Our starting design is an antibody Fv that finds no reliable resting place on its target, a DUF2867 domain-containing protein from a candidate division NC10 bacterium.

Here is the target: MPGGGRIDPADHLRRPWRVHALAAAERLALHDVWEVATPLAPGVTLAAWLEAFRGEPRSLASRALFGVRAALGRVLRLDPGSAGFVAAYQEPDEQLFRIANRTVTAFLHVSVADRRPRLAVYVRPKGRLGRAYMQLIEPFRRWVVYPAMLAAGGRAAVRLNRDHPSPRPLP

And here is the starting design: VH: EVQLLESGGGLVQPGGSLRLSCAASGFTFEDYDMAWVRQAPGKGLEWVSLLESGDDEIYYADSVKGRFTISRDNSKNTLFLQMNRLRVEDTAVYFCVRKVPQFGNPFDLWGRGTLVTVSS VL: DIQMTQSPSTLSASVGDRVTMTCRASQTVYLFLAWYQQKPGKAPKLLIYQASSLQSGIPSRFSGSGSGTEFTLTISSLQPDDVATYYCQQGLLPYTFGLGTKVEIK

This is the structural model for those sequences.
């Protein structure tokens, strides 16, 4: 995948991330980890990358699919699901965002490992409704959401790296 | 109007039982975590129990575990606290509180409280 | 359990003064810190959540700051309506509160 790919969750779990204690407290399981292929140049911070990532345009197909997902959630009487992630902490090499509603408790863990940004999703579906909702949206997440996010994350990294060139050009 | 109204407090002897009720109105009751917080006369605040939205998990303070039971009836928008084997130390005003279902979010709506007095 | 230590226990100041009170946690609570105001005979009222976010309907003279283990509530210009006891609360289970800071006017 040109923007990046899925990472073995065991690699993420072996790292001493702050998220582990909070995920255990809320009984969230690590669902998947995605890594941007482009490493950040020295001097490019996770905070800068995340800001640039949020500003990246999305494809028309991706925007339409998010609209369909939101409408489907309303029809099936699910909570709005995507109502604002709230920051739990913001450290130089990891930030944690969380959301909880009637159907799910979730963390979005944003980190940098070996200069590459990562997006890790921790989830606890609530009851039968929450489990059904997670199954319903799984193909959408796998085939549309994460590939688009990795591509946007890669574009953000490339753009920021151009603004922070290395002092020693490589041969 | 968004509000919580407790009832069921009163005087009870040590070892007795009491059931508190909390009527919720003005919001979608089942979307929120609900909890009980108590305040002994002239003292600070102590969290008692939490009931998460979505039926998923119940938590108790160690001081009440095994004696108190939190529950709710979504059809009546009512939260309950069954208190058994009451002790003098349980004497307090008991507040029904609402919490948004995000971990670490505060109690954003409080009832007026109901007084429970445990004395011989 | 995470112990919450508030200081001072009592604070006396004049109308218009800037007042500051602190809350210290025995271990990190990240940003999960709330401040409540309680007047005698009333239920507590939420002022600040997530350390620094002002609750809707609360006057802008109230502000919060801090993260980790040390947090501060500030009233930029004390008003007679601000006479109350102020509690901090950490948001990791089991939830715990500070013992309160009582604010009085001279």
């Amino acid at each position: 995948m040109p923007g990046g790919g899925r990472i073995d969750p065991a690699d993420h779990l072996r790292r001493p991330w702050r998220v582990h204690a909070l995920a255990a407290a809320e009984r969230l399981a690590l669902h998947d980890v995605w890594e941007v292929a482009t490493p950040l140049a020295p001097g490019v911070t996770l905070a800068a990358w995340l800001e640039a990532f949020r500003g990246e345009p999305r494809s028309l197909a991706s925007r339409a699919l998010f609209g369909v997902r939101a409408a489907l959630g309303r029809v099936l009487r699910l909570d709005p699901g995507s109502a604002g992630f709230v920051a739990a902490y913001q450290e130089p090499d990891e930030q944690l965002f969380r959301i909880a509603n009637r159907t799910v408790t979730a963390f979005l863990h944003v980190s940098v490992a070996d200069r590459r940004p990562r997006l890790a999703v921790y989830v606890r579906p609530k009851g039968r409704l929450g489990r059904a909702y997670m199954q319903l949206i799984e193909p959408f997440r796998r085939w549309v959401v994460y590939p688009a996010m990795l591509a946007a994350g890669g574009r953000a990294a490339v753009r920021l790296n151009r603004d922070h060139p290395s002092p020693r050009p490589l041969p | 109007e968004v509000q919580l109204l407790e009832s069921g407090g009163g005087l009870v002897q040590p070892g007795g039982s009491l059931r508190l009720s909390c009527a919720a109105s003005g919001f979608t009751f089942e979307d929120y975590d609900m909890a009980w917080v108590r305040q002994a006369p002239g003292k600070g605040l102590e969290w008692v129990s939490l009931l998460e939205s979505g039926d998923d998990e119940i938590y108790y303070a160690d001081s009440v575990k095994g004696r108190f039971t939190i529950s709710r009836d979504n059809s009546k928008n009512t939260l309950f606290l069954q208190m058994n084997r009451l002790r003098v130390e349980d004497t307090a005003v008991y507040f029904c509180v609402r919490k948004v279902p995000q971990f670490g979010n505060p109690f954003d709506l409080w009832g007026r409280g109901t007084l429970v007095t445990v004395s011989s | 359990d995470i112990q919450m230590t508030q200081s001072p226990s009592t604070l006396s100041a004049s109308v218009g003064d800037r007042v500051t009170m602190t809350c210290r946690a025995s271990q990190t609570v990240y940003l999960f810190l709330a401040w409540y105001q309680q007047k005698p005979g009333k239920a507590p009222k939420l002022l600040i959540y997530q350390a620094s976010s002002l609750q809707s309907g609360i006057p802008s003279r109230f502000s919060g700051s801090g993260s980790g283990t040390e947090f501060t509530l500030t009233i930029s210009s004390l008003q007679p309506d601000d006479v109350a006891t102020y509690y901090c609360q950490q948001g990791l289970l089991p939830y715990t509160f500070g013992l309160g800071t009582k604010v009085e006017i001279k």

Every structure and binding effect we discuss is predicted by computer, and none was measured at the bench. Residues are numbered sequentially along each chain, and each round modifies the running best, against which it is judged.

We begin with heavy-chain D56Y + light-chain Y30M, and predicted binding is weaker. CDR-H2 trades an acid for an aromatic ring, while CDR-L1 trades a ring for a flexible chain. Neither design has a dependable pose, so contacts cannot tell us why.

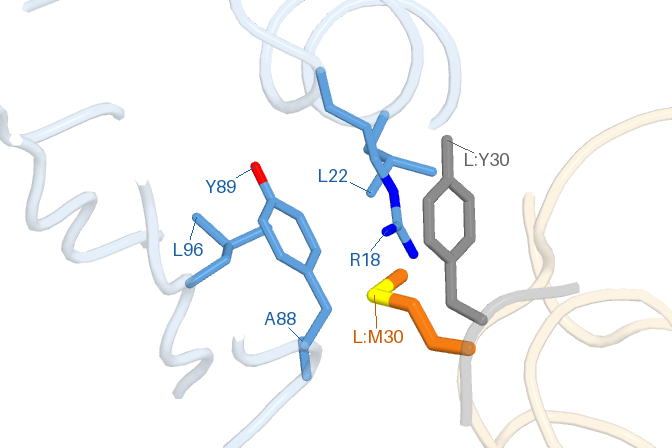
Light-chain Y30M near target L22 and Y89, with the old side chain gray, the new one orange and target residues blue. Each close-up shows one of several predicted models, with close polar atoms joined by dashes; the discussion ignores those that don't recur across predictions.

Next comes heavy-chain E30T + Y59Q, and the modelled interaction gets weaker. This removes a charge from CDR-H1 and a ring from CDR-H2, but the placement remains too uncertain to blame either. The starting design stays.

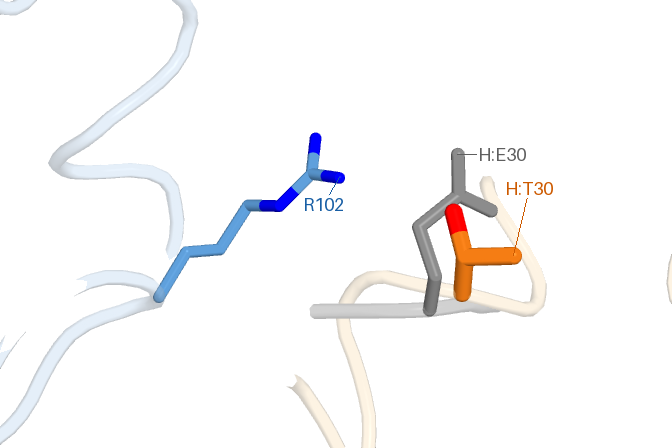
Heavy-chain E30T beside target R102.

With heavy-chain F103Y, predicted binding is much stronger. The antibody now settles into place, with this CDR-H3 tyrosine against target L22, E26 and R98. A ring tipped with a hydroxyl plausibly suits that mix of greasy and charged neighbours, though no hydrogen bond appears to confirm it. This becomes the running best.

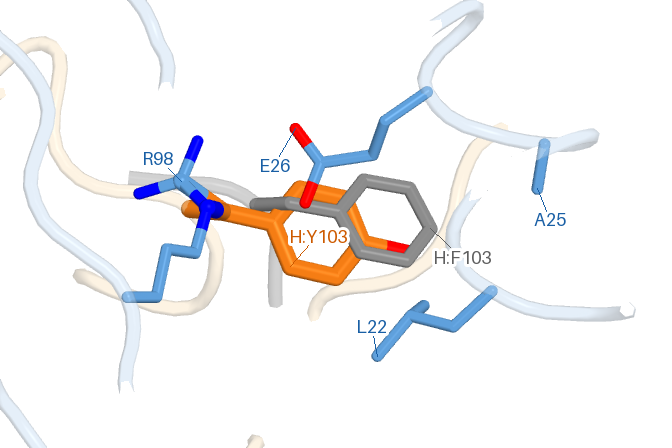
Heavy-chain F103Y among target L22, A25, E26 and R98.

Staying in CDR-H3, heavy-chain V100N + P101D makes the modelled interaction stronger. Position 100 has no lasting contact before or after. The aspartate keeps the proline's backbone hydrogen bond to target R98 and its packing on target A100, gives up target N101, and adds a salt bridge to target K126. Heavy-chain E52 also takes over from E57 in pairing with target R27. An acid among basic residues is a likely explanation, but the substitutions are not separated. We carry both forward.

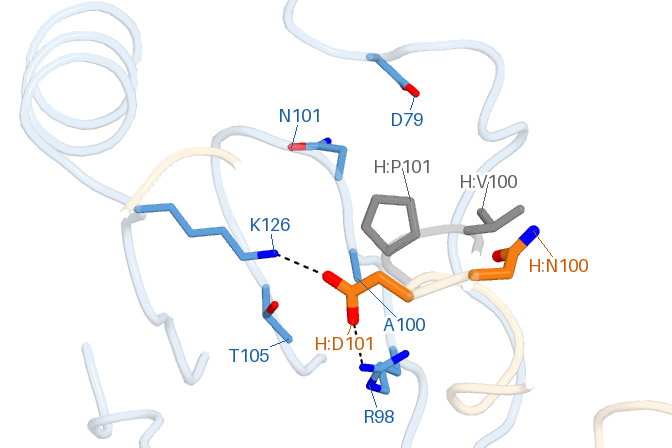
Heavy-chain V100N + P101D with target R98, A100, T105 and K126.

Heavy-chain E30D leaves predicted binding about the same. The shorter acid loses the salt bridge to target R77, while light-chain Y30 gains a hydrogen bond to the backbone of target R18. The two may offset each other, and we keep glutamate.

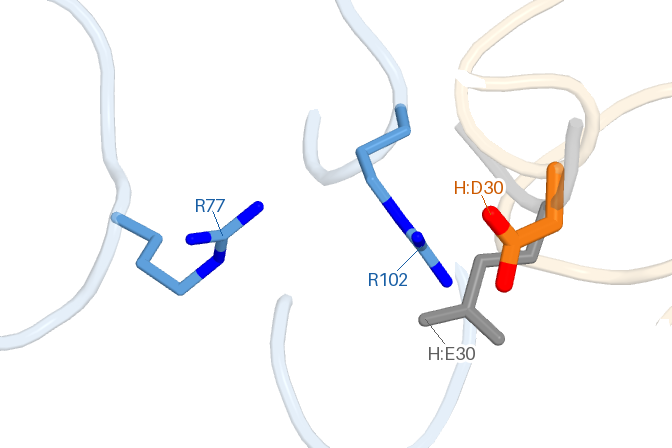
Heavy-chain E30D near target R77 and R102.

After heavy-chain Q102I, the modelled interaction gets far weaker. This CDR-H3 glutamine packs on target S82 and I99, hydrogen-bonds to the backbone of target G84 and A100, and bonds to target R98 through its own backbone. Isoleucine merely rests against target N101. Its branched hydrocarbon cannot replace an amide's hydrogen bonds, which probably explains the loss, so glutamine stays.

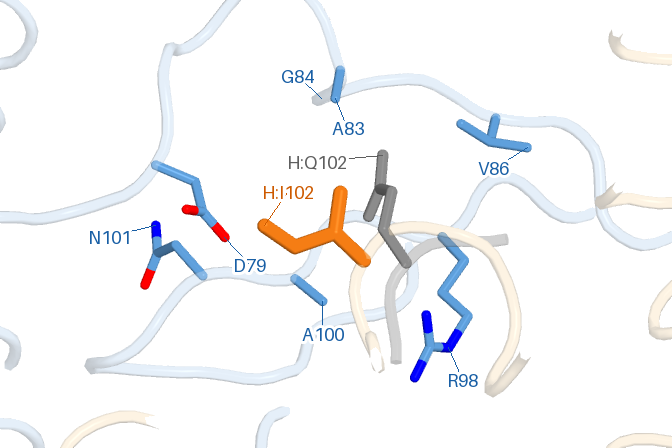
Heavy-chain Q102I with target G84, R98, A100 and N101.

Turning to CDR-L3, light-chain L93T makes no real difference to predicted binding. Leucine only grazes target R27 and threonine holds no contact, so little seems to be at stake. The running best is unchanged.

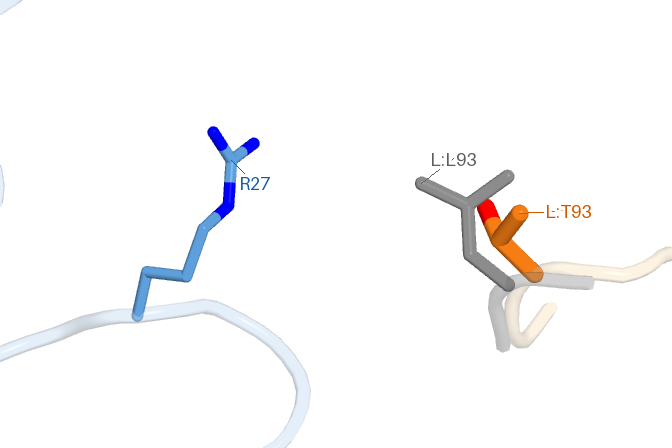
Light-chain L93T near target R27.

For heavy-chain D31E + light-chain F32L, predicted binding is much weaker. In CDR-H1, the aspartate pairs with target R77 and R102, whereas glutamate keeps only R102. In CDR-L1, the phenylalanine covers target L22, A88 and R98, whereas the smaller leucine reaches only R98. Heavy-chain D55 also loses target R124 and K126. Either substitution could be responsible, and we keep neither.

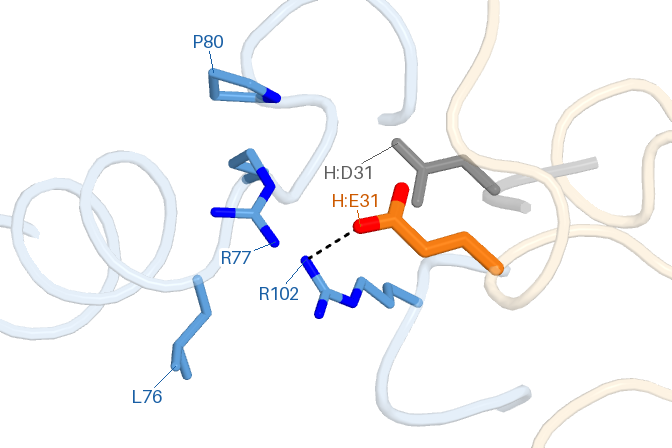
Heavy-chain D31E beside target R77 and R102.

The modelled interaction holds steady with heavy-chain E57D. This CDR-H2 position goes from no stable contact to brushing target R27. Nearby, heavy-chain D55 moves from target R124 and K126 to R131 and the backbone of G127, apparently an even trade. We leave it aside.

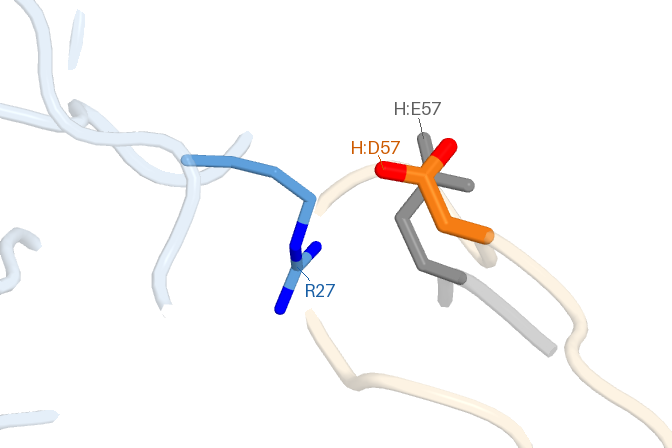
Heavy-chain E57D near target R27.

Now take heavy-chain N105E + light-chain F32M, where predicted binding becomes far weaker. The asparagine sits just within reach of target E26 and R98, and the phenylalanine lies on target L22, A88 and R98. Once they are replaced, the antibody has no trustworthy pose. Repulsion from target E26 or loss of the flat ring could each contribute, and the pair is dropped.

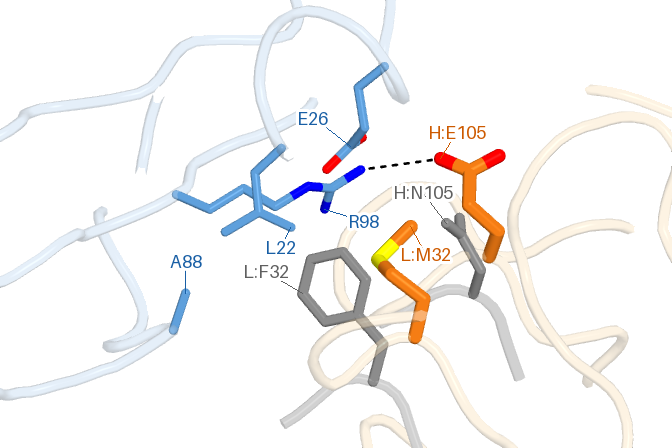
Heavy-chain N105E + light-chain F32M with target L22, E26, A88 and R98.

Heavy-chain E30Y gives essentially unchanged predicted binding. A salt bridge to target R77 is exchanged for ring packing against target R102. The position seems tolerant, and the running best stands.

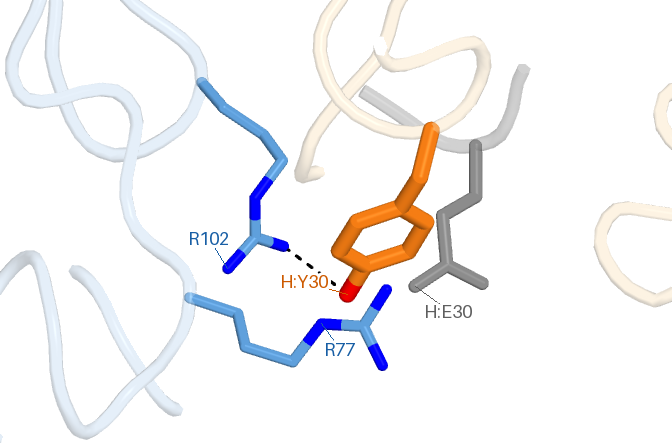
Heavy-chain E30Y with target R77 and R102.

With heavy-chain Y103F + light-chain L31V, the modelled interaction gets stronger. The tyrosine by now packs only on target V86, and phenylalanine makes no persistent contact. In CDR-L1, valine still packs on target A88 but loses the leucine's backbone hydrogen bond to it. Those local losses do not explain the gain. Perhaps a shift elsewhere does: heavy-chain D101 gains a hydrogen bond to target T105, and heavy-chain D55 switches to target G127 and R131. This is our new running best.

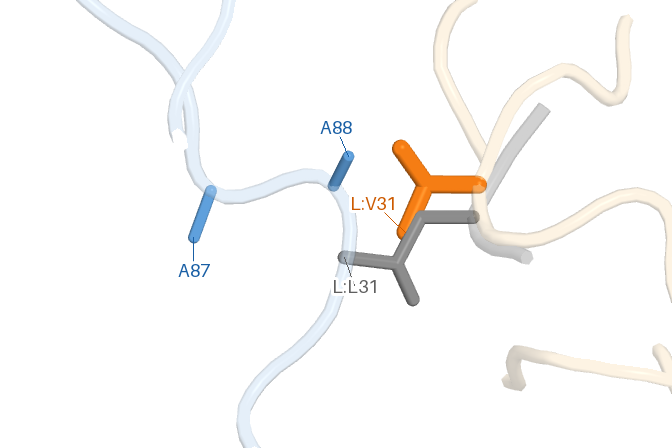
Light-chain L31V against target A87 and A88.

We then apply light-chain V31L alone, and predicted binding is weaker. Leucine packs on target A87 as well as A88 and restores the backbone bond. Yet heavy-chain D101 loses its salt bridge to target R98 and its hydrogen bond to target T105. So valine matters in this background, possibly because its smaller size lets CDR-H3 seat better, and we keep it.

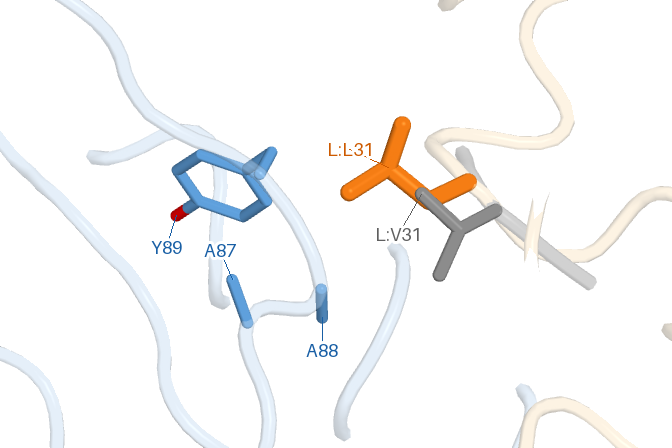
Light-chain V31L with target A87, A88 and Y89.

Combining heavy-chain E30D + light-chain L93T weakens the modelled interaction. Neither acid at position 30 holds a contact, and threonine adds only a faint touch on target A25. The contacts offer no explanation, and the pair is set aside.

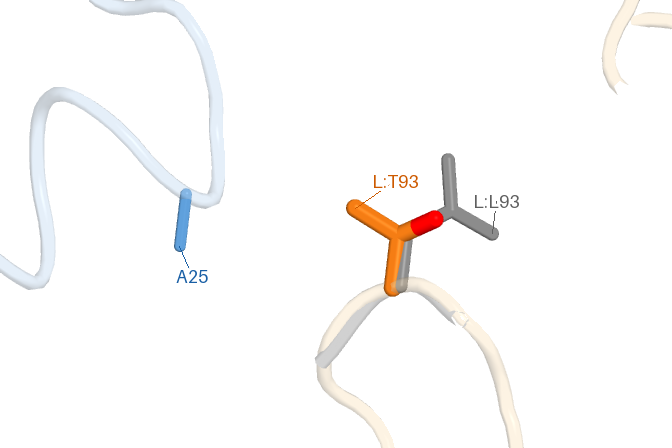
Light-chain L93T near target A25.

On its own, heavy-chain E30D leaves predicted binding about level. Neither side chain engages the target, which suggests the previous loss came from the threonine or the combination. Glutamate remains.

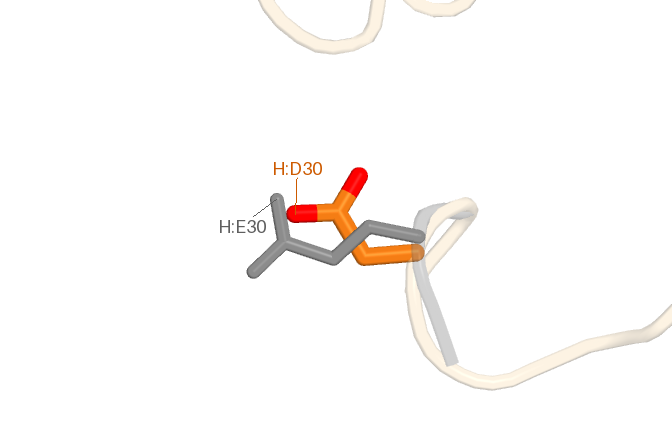
Heavy-chain E30D, with no target residue close enough to draw.

Under light-chain V31L + L93T, predicted binding is weaker. Leucine again adds target A87 and the backbone bond to A88, while position 93 stays out of contact. Heavy-chain D55 swaps target G127 and R131 for R124 and K126, and heavy-chain D31 stops packing on target R102. The result is consistent with the preference for valine, and neither substitution is kept.

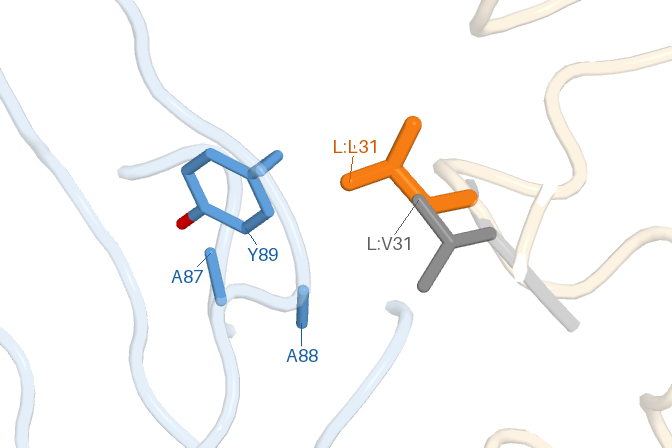
Light-chain V31L beside target A87, A88 and Y89.

The best design overall therefore carries heavy-chain V100N + P101D and light-chain L31V, with heavy-chain position 103 back at phenylalanine. Its modelled interface is well defined, and predicted binding is much stronger than at the start.

Here is its sequence: VH: EVQLLESGGGLVQPGGSLRLSCAASGFTFEDYDMAWVRQAPGKGLEWVSLLESGDDEIYYADSVKGRFTISRDNSKNTLFLQMNRLRVEDTAVYFCVRKNDQFGNPFDLWGRGTLVTVSS VL: DIQMTQSPSTLSASVGDRVTMTCRASQTVYVFLAWYQQKPGKAPKLLIYQASSLQSGIPSRFSGSGSGTEFTLTISSLQPDDVATYYCQQGLLPYTFGLGTKVEIK

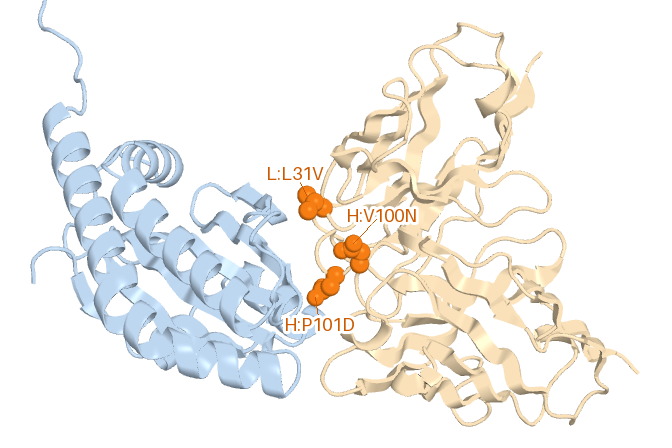
The whole final complex, with the target pale blue, the binder pale orange and side chains that differ from the start as orange spheres.

So what does this target want? The predictions favor heavy-chain acids facing its basic residues. Heavy-chain D101 is central, pairing with target R98, R124 and K126 and hydrogen-bonding to T105, despite the like charge of nearby target E26. Heavy-chain D31 meets target R102, heavy-chain D55 meets target R131, and heavy-chain E52 and Y59 share target R27.

On the light-chain side, they favor aromatic and hydrophobic packing: Y30, F32 and L92 gather on target L22, and a compact V31 sits on target A88, with the polar Q50 resting on target V86.

The predictions argue against isoleucine in place of heavy-chain Q102 and, in the final setting, leucine at light-chain 31. Replacing the light-chain F32 ring also looks risky, although it was only tried alongside other substitutions. Heavy-chain positions 30 and 57 offer little modelled gain, and the early benefit of heavy-chain Y103 does not make it a lasting requirement.